# Editing a minibinder against a Ras-associating domain-containing protein

The target is a Ras-associating domain-containing protein from Clupeocephala, possibly a single domain of it.

Target sequence: MELKVWVDGALRVVCGLSQNTSCQDVVISLAQAIGQTGRYVLIMKVRGTERPLVADECPLQQLVQLGQLASEVQFILRRNGSVLRNGPQEEEISAVK

Starting binder: GELSDEELVAILKERFREYREEIQRFFRDFLRERFGRNLEGFIVVFPPDAGRNDEFFRDFVKLYREWRRRN

The two are predicted to dock like this:
């Protein structure tokens, strides 16, 4: 099962996911592949509404919960800057090797 | 002699560290035709638990053998 994730306008694909693969694992794998450490937020966007996923959420399970809307979902990885931390801290995922 | 699908899955799973880059390149090329043909920087990654995902290896073996038979 694959997950398409947009990172800075480029498409990255995560292969080998199971229903229990966590958002944290996805973020770590993507950050390692692009060679950029930092703090990230994985965003699930549908019809203009963005929802950040927390570390222990599983993206494939979230798609199942959306049913027919799952085909409209975009996943976006945003690197959170060190300047502003106004959101809940559990939404940011540290991506270290 | 050619191994059965199940035998190859077992070998690939056991030796995933050795075959990881080849499997990754295969999926990148395969999925690029489908999803990312016109996109720069298209890459494929595996989550840490991919090496424990039997379905992942079964998918790879099936696709790879079909690809080899056509080419």
């Amino acid at each position: 099962m694959e997950l398409k994730v947009w990172v800075d306008g480029a498409l990255r694909v995560v292969c080998g996911l199971s229903q229990n693969t966590s958002c944290q694992d996805v973020v770590i794998s993507l950050a390692q592949a692009i060679g950029q450490t930092g703090r990230y937020v994985l965003i699930m966007k549908v019809r203009g509404t963005e929802r950040p996923l927390v570390a222990d959420e599983c993206p494939l399970q979230q798609l199942v919960q959306l049913g027919q809307l799952a085909s409209e979902v975009q996943f976006i990885l945003r690197r959170n800057g060190s300047v502003l931390r106004n959101g809940p801290q559990e939404e940011e995922i540290s991506a270290v090797k | 002699g050619e191994l059965s699908d199940e035998e190859l899955v077992a070998i690939l799973k056991e030796r995933f560290r050795e075959y990881r880059e080849e499997i990754q390149r295969f999926f990148r090329d395969f999925l690029r035709e489908r999803f990312g043909r016109n996109l720069e920087g298209f890459i494929v990654v595996f989550p840490p638990d991919a090496g424990r995902n039997d379905e992942f290896f079964r998918d790879f073996v099936k696709l790879y053998r079909e690809w080899r038979r056509r080419n």

All structures and binding effects described here are computer predictions, not measurements.

## 1. P47A/Y64R

Binder loop residue P47 rests against target V14, G16, L17 and T21, while Y64, in the second helix, has no steady target contact. The variant is a better predicted binder and becomes the template for further edits.

A47 keeps the L17 contact and forms a backbone hydrogen bond with target C15, though binder G41 loses its bond to R12 and V45 its contact with V14. Alanine has the backbone NH that proline lacks, which probably helps. R64 makes no steady contact, but an indirect contribution remains possible.

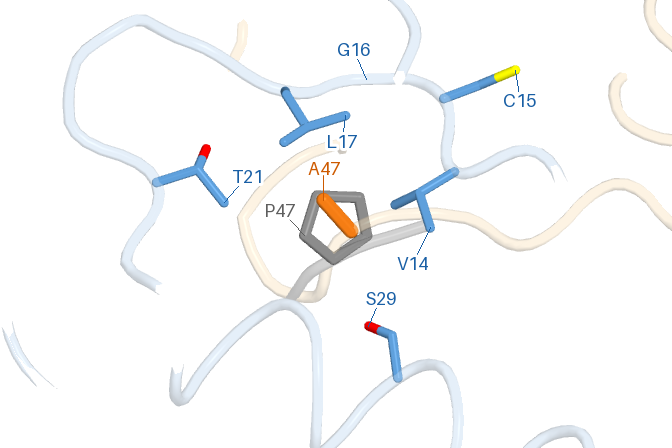
P47A beside target V14, C15, G16, L17 and T21, with the old side chain gray, the new one orange and target residues blue. Each close-up shows one of several predicted models, with close polar atoms joined by dashes; the discussion ignores those that don't recur across predictions.

## 2. V45Y/A50D

V45, on the binder's strand, pairs its backbone with target V13 and C15 and sits against S29 and A33. Binder loop residue A50 touches target G16. The modelled interaction gets much weaker, and the template stays.

No reliable pose emerges. Tyrosine may be too large beside the target helix, or aspartate poorly suited to close packing on G16.

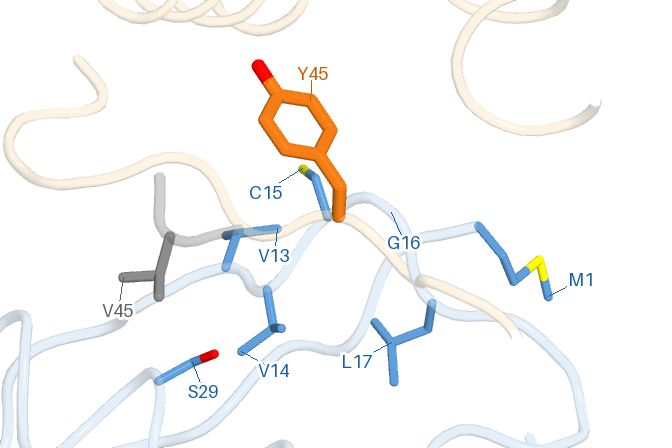
V45Y overlaid on the template's pose, near target V13, V14, C15 and S29.

## 3. I43R/F56L

Binder strand residue I43 makes backbone bonds to target L11 and V13 and leans on R12. F56, in the second helix, covers target C15 and G16. This variant ranks far lower.

Its placement is uncertain. Arginine might repel target R12, while leucine offers less covering surface than phenylalanine.

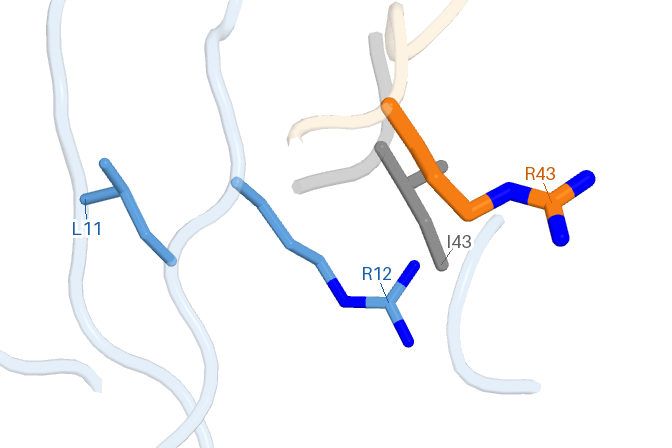
I43R near target L11 and R12.

## 4. F42M/A50H

F42, just before the binder's strand, lies on target L11 and V13, and binder A50 meets target G16. The result is a much poorer predicted binder.

The model cannot dock it with confidence. Flexible methionine may fit the hydrophobic patch less well than a flat ring, and histidine may crowd G16.

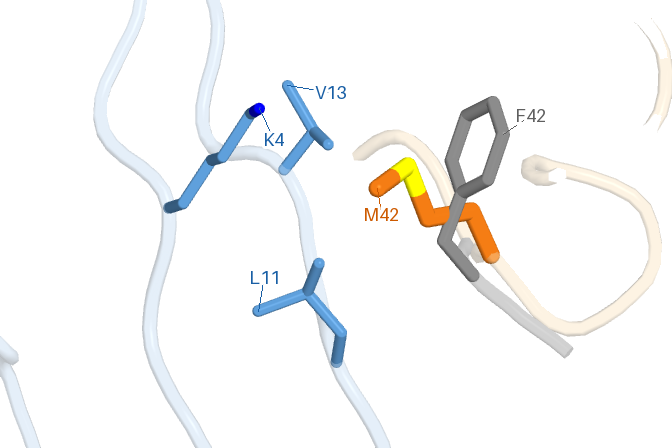
F42M near target K4, L11 and V13.

## 5. F35V/F42V

F35, in the binder's first helix, contacts target K4 and V13, and shares V13 with binder F42, which also covers L11. The modelled interaction gets weaker.

Both valines only graze the target, although binder V45 regains V14. They are probably too short to cover this patch.

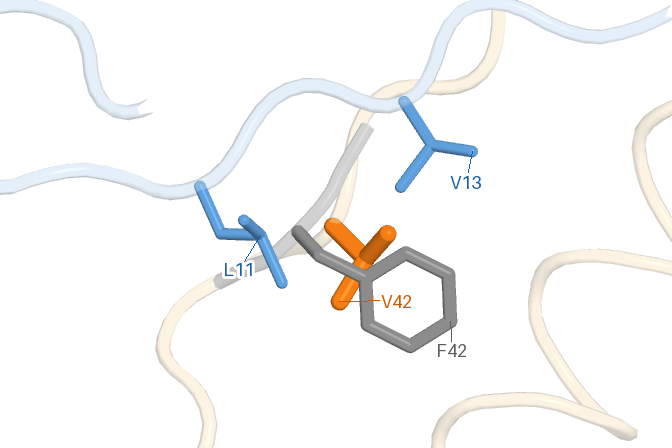
F42V beside target L11 and V13.

## 6. F35L/A47P

Binder F35 packs against target K4 and V13, while A47 bonds to the C15 backbone and touches L17. The variant falls far below the template in rank.

The binder adopts another pose, with L35 making no steady contact and P47 brushing target R12. The starting design accommodated proline, so losing the backbone bond and the aromatic ring together may be what shifts it.

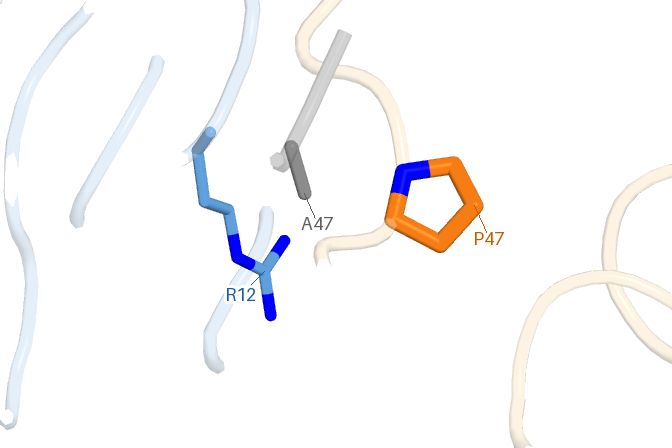
A47P near target R12, with the two binders superimposed.

## 7. L39N/F42Y

Binder loop residue L39 lightly touches target L11, and F42 covers L11 and V13. Together, the edits give a far poorer predicted binder.

Y42 keeps both contacts, but N39 has no steady partner and binder F35 loses target V13. Added polarity may unsettle this hydrophobic cluster.

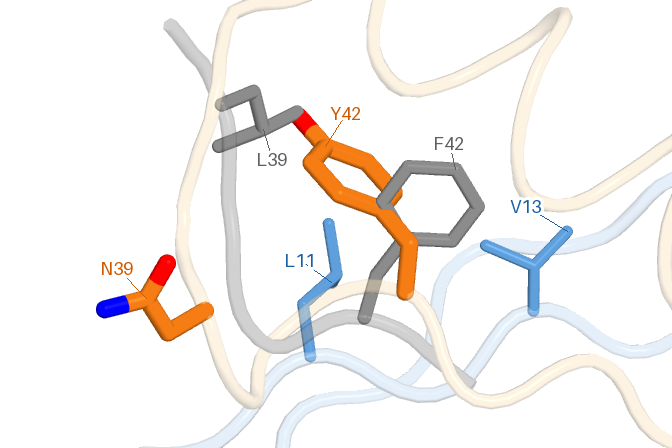
F42Y and L39N near target L11 and V13.

## 8. G41V/D49T

In the loops flanking the binder's strand, G41 grazes target L11, and D49 hydrogen-bonds to T21 near the like-charged D25. The modelled interaction becomes much weaker.

There is no trustworthy pose to inspect. Valine could restrict a turn that glycine allows, and threonine might not reach T21.

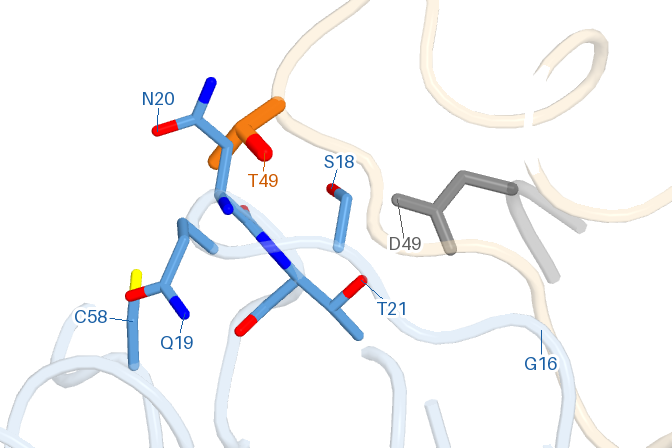
D49T overlaid on the template's pose, near target S18, N20 and T21.

## 9. F42G/F56V

Binder F42 covers target L11 and V13, and binder F56 covers C15 and G16. The variant ranks much lower.

No clear binding arrangement is found. Removing both rings likely strips away nonpolar surface at both ends of the paired strands.

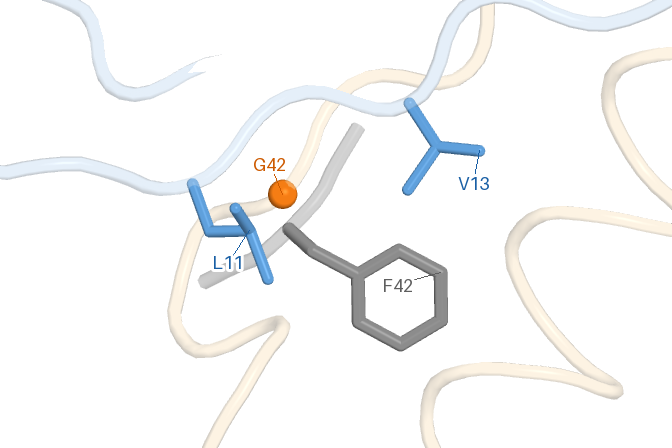
F42G near target L11 and V13.

## 10. I43E/D49E

Binder I43 lies against target R12 and pairs with the L11 and V13 backbone. Binder D49 hydrogen-bonds to target T21, close to D25. The modelled interaction gets stronger, and this variant becomes the template.

E43 keeps the backbone bonds but gives up the R12 packing. Its charge may complement that arginine, although no salt bridge appears. The longer E49 both bonds to and packs against T21, still near D25, while binder N53 loses its bond to L17. Either glutamate could account for the gain.

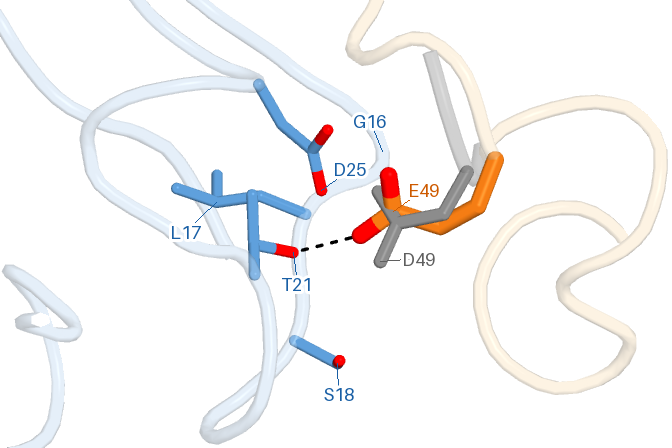
D49E beside target S18, T21 and D25.

## 11. R34E/A47E/F56L

R34, in the binder's first helix, forms a salt bridge with target E2. Binder A47 meets target C15 and L17, and F56 touches G16. This is a much poorer predicted binder.

Its pose is unresolved. Charge reversal could turn attraction to E2 into repulsion, and E47 would put another acid near target D25.

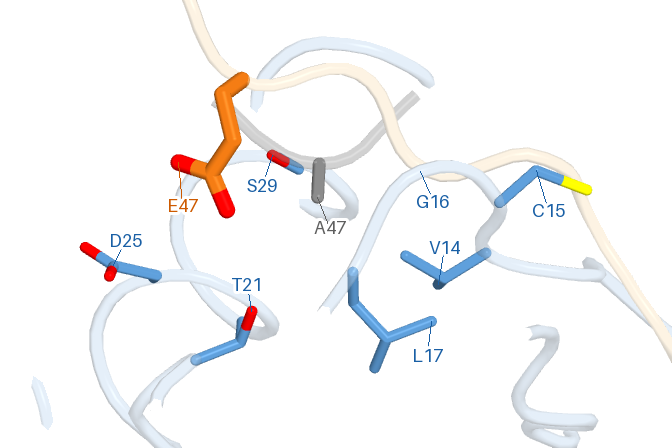
A47E overlaid on the template's pose, near target C15, L17 and D25.

## 12. A47G/P48A/N53H

In the loop after the binder's strand, A47 contacts target C15 and L17, P48 rests on D25, and N53 bonds to the G16 backbone. The variant ranks far lower.

G47 keeps the C15 bond but loses L17, and H53 has no steady contact. A48 bonds to target S29 in place of binder F46, and binder E49 lets go of T21. Although binder V45 picks up V14, the loop probably becomes too flexible to hold its contacts.

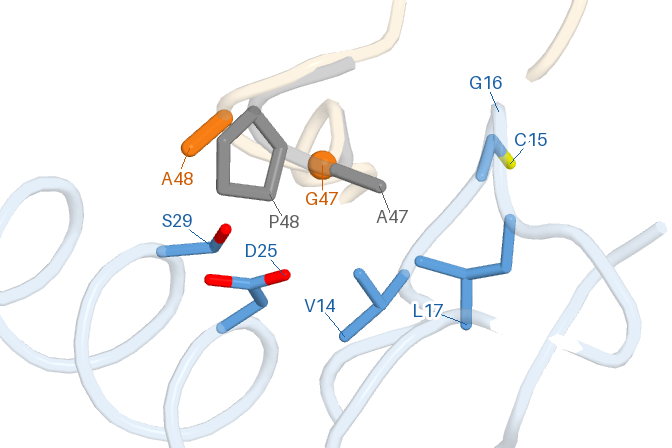
A47G and P48A near target C15, L17, D25 and S29.

## 13. L39V/F57L/D59E

Binder loop residue L39 packs against target L11. In the second helix, F57 has no steady target contact and D59 grazes target M1. The variant ranks higher and takes over as the template.

V39 loses the L11 contact, L57 stays off the interface, and E59 still only brushes M1. Binder V45 gains target L30, suggesting a subtle reseating, but the contacts do not clearly explain the gain.

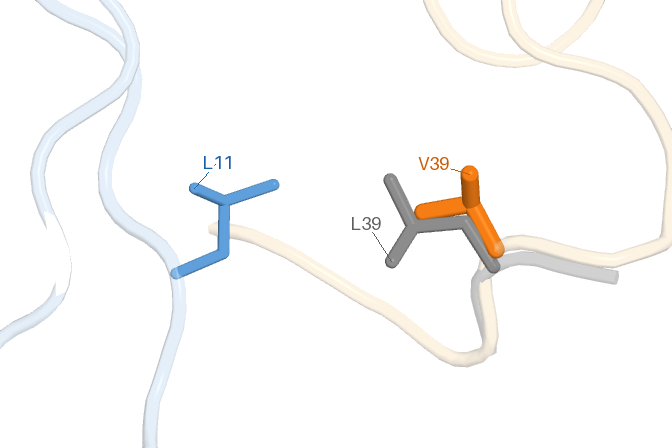
L39V near target L11.

## 14. A47I/E49G/A50V

Binder loop residues A47, E49 and A50 engage target C15 and L17, T21, and G16, respectively. The modelled interaction gets weaker.

I47 keeps the C15 bond and spreads over target V14, G16, L17, T21, D25 and V26, while V50 stays on G16. However, G49 loses T21, binder P48 leaves D25, and binder E59 comes near the like-charged target E2. Broader packing apparently fails to offset these changes.

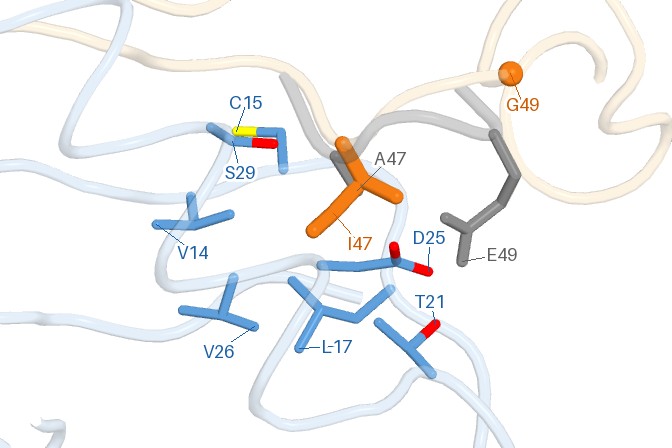
A47I and E49G near target V14, L17, T21, D25 and V26.

## 15. V44L/F46M/P48A

On the binder's strand, V44 and F46 contact target C15, and the F46 backbone bonds to S29. Binder P48 rests on target D25. The edits yield a far poorer predicted binder.

No dependable pose results. Valine and phenylalanine favor strands and proline stiffens loops, so the segment may lose its shape.

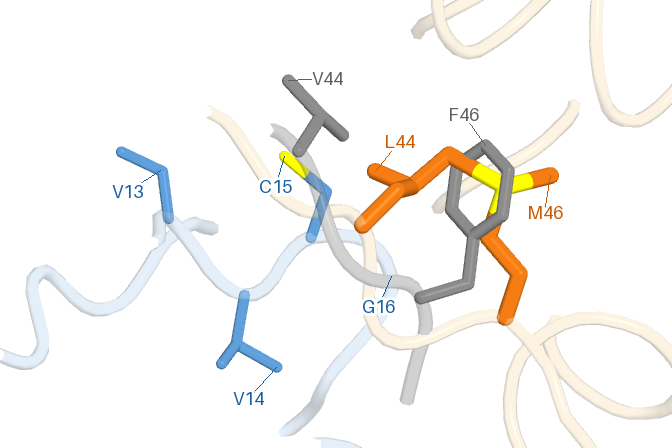
V44L and F46M overlaid on the template's pose, near target V13, V14, C15 and G16.

## 16. F42D/A47Q/E49D

Binder F42 covers target L11 and V13, A47 meets C15 and L17, and E49 holds T21. The variant ranks much lower.

Its binding mode is uncertain. Aspartate at 49 was tolerated earlier, so a charge on the hydrophobic patch or a long polar side chain at 47 is a likelier cause.

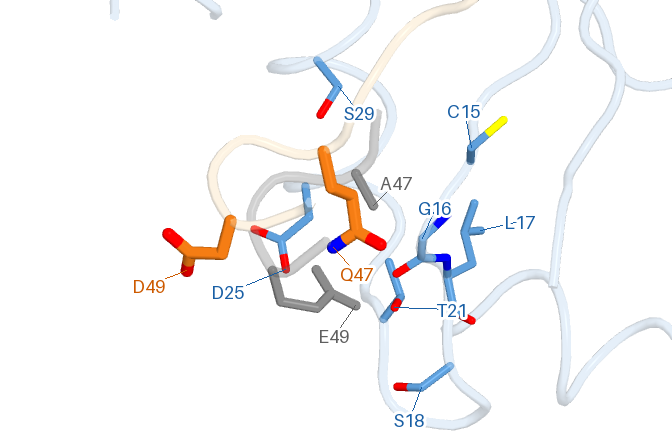
A47Q and E49D near target C15, L17, T21 and D25.

## 17. F42Y/E43Q

Binder F42 lies on target L11 and V13, whose backbone pairs with binder E43. This variant is a poorer predicted binder.

Those contacts persist, and Q43 adds a hydrogen bond to target R12, so the contacts do not explain the decline. The tyrosine hydroxyl may be costly to bury, or the lost negative charge may matter.

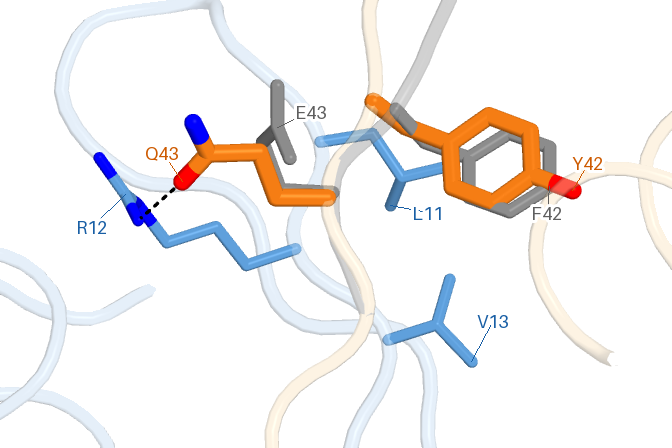
E43Q and F42Y beside target L11, R12 and V13.

## 18. F42W/A47R/F56H

Binder F42 packs against target L11 and V13, A47 meets C15 and L17, and F56 covers C15 and G16. The modelled interaction gets far weaker.

The binder cannot be placed reliably. Tryptophan and arginine may overfill their sites, and histidine makes a more polar cover than phenylalanine.

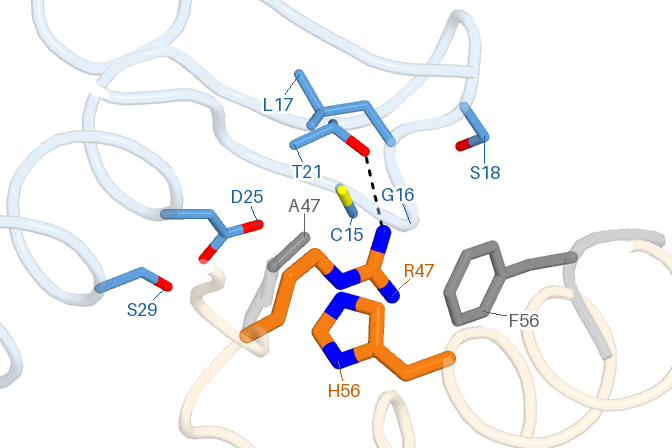
A47R and F56H near target C15, G16, L17 and D25.

## 19. V44F/A47D/N53L

Binder V44 touches target C15, A47 meets C15 and L17, and N53 bonds to the G16 backbone. The variant ranks far below the template.

No convincing pose forms. Phenylalanine may crowd C15, aspartate may repel target D25, and leucine's side chain cannot hydrogen-bond.

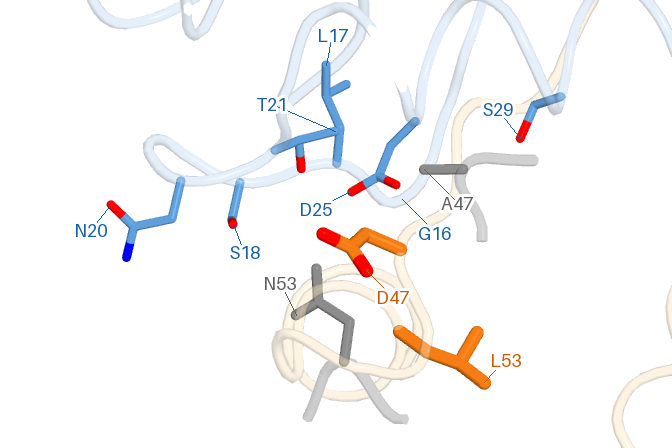
A47D and N53L overlaid on the template's pose, near target G16, L17 and D25.

## What the predictions favor

The best design is variant 13, carrying L39V/I43E/P47A/D49E/F57L/D59E/Y64R. It is a far better predicted binder than the start, with a confidently modelled interface.

Final binder: GELSDEELVAILKERFREYREEIQRFFRDFLRERFGRNVEGFEVVFAPEAGRNDEFLREFVKLRREWRRRN

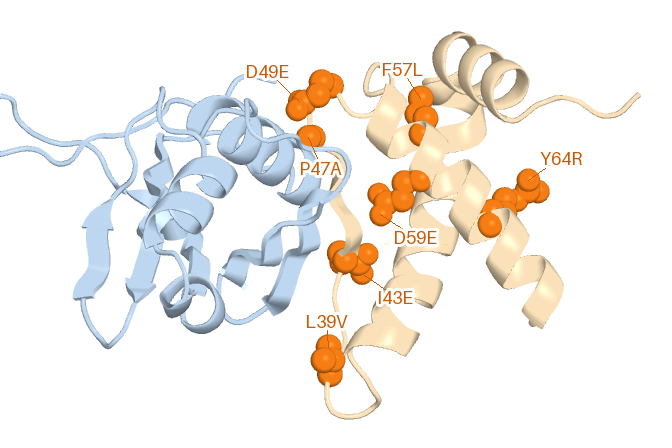
The whole final complex, with the target pale blue, the binder pale orange and side chains that differ from the start as orange spheres.

Every variant combines edits, so single-position preferences are inferences. The predictions favor a binder strand whose residues 43, 45 and 47 pair with the backbone of target L11, V13 and C15. Position 43 suits glutamate near target R12, 45 a compact valine against target S29, L30 and A33, and 47 an alanine touching target L17.

Nonpolar side chains flank this pairing: binder F35 and F42 cover the target's K4, L11 and V13 patch, while V44, F46 and F56 surround target C15. In the binder's loop, the favored set is rigid P48 on target D25, E49 bonding to T21, and small A50 and polar N53 at G16.

The predictions argue against replacing those phenylalanines, even with other aromatics. They also disfavor a bulky residue at 45, charged or long polar side chains at 47, a positive charge facing target R12, and glycines that loosen the loop after the strand.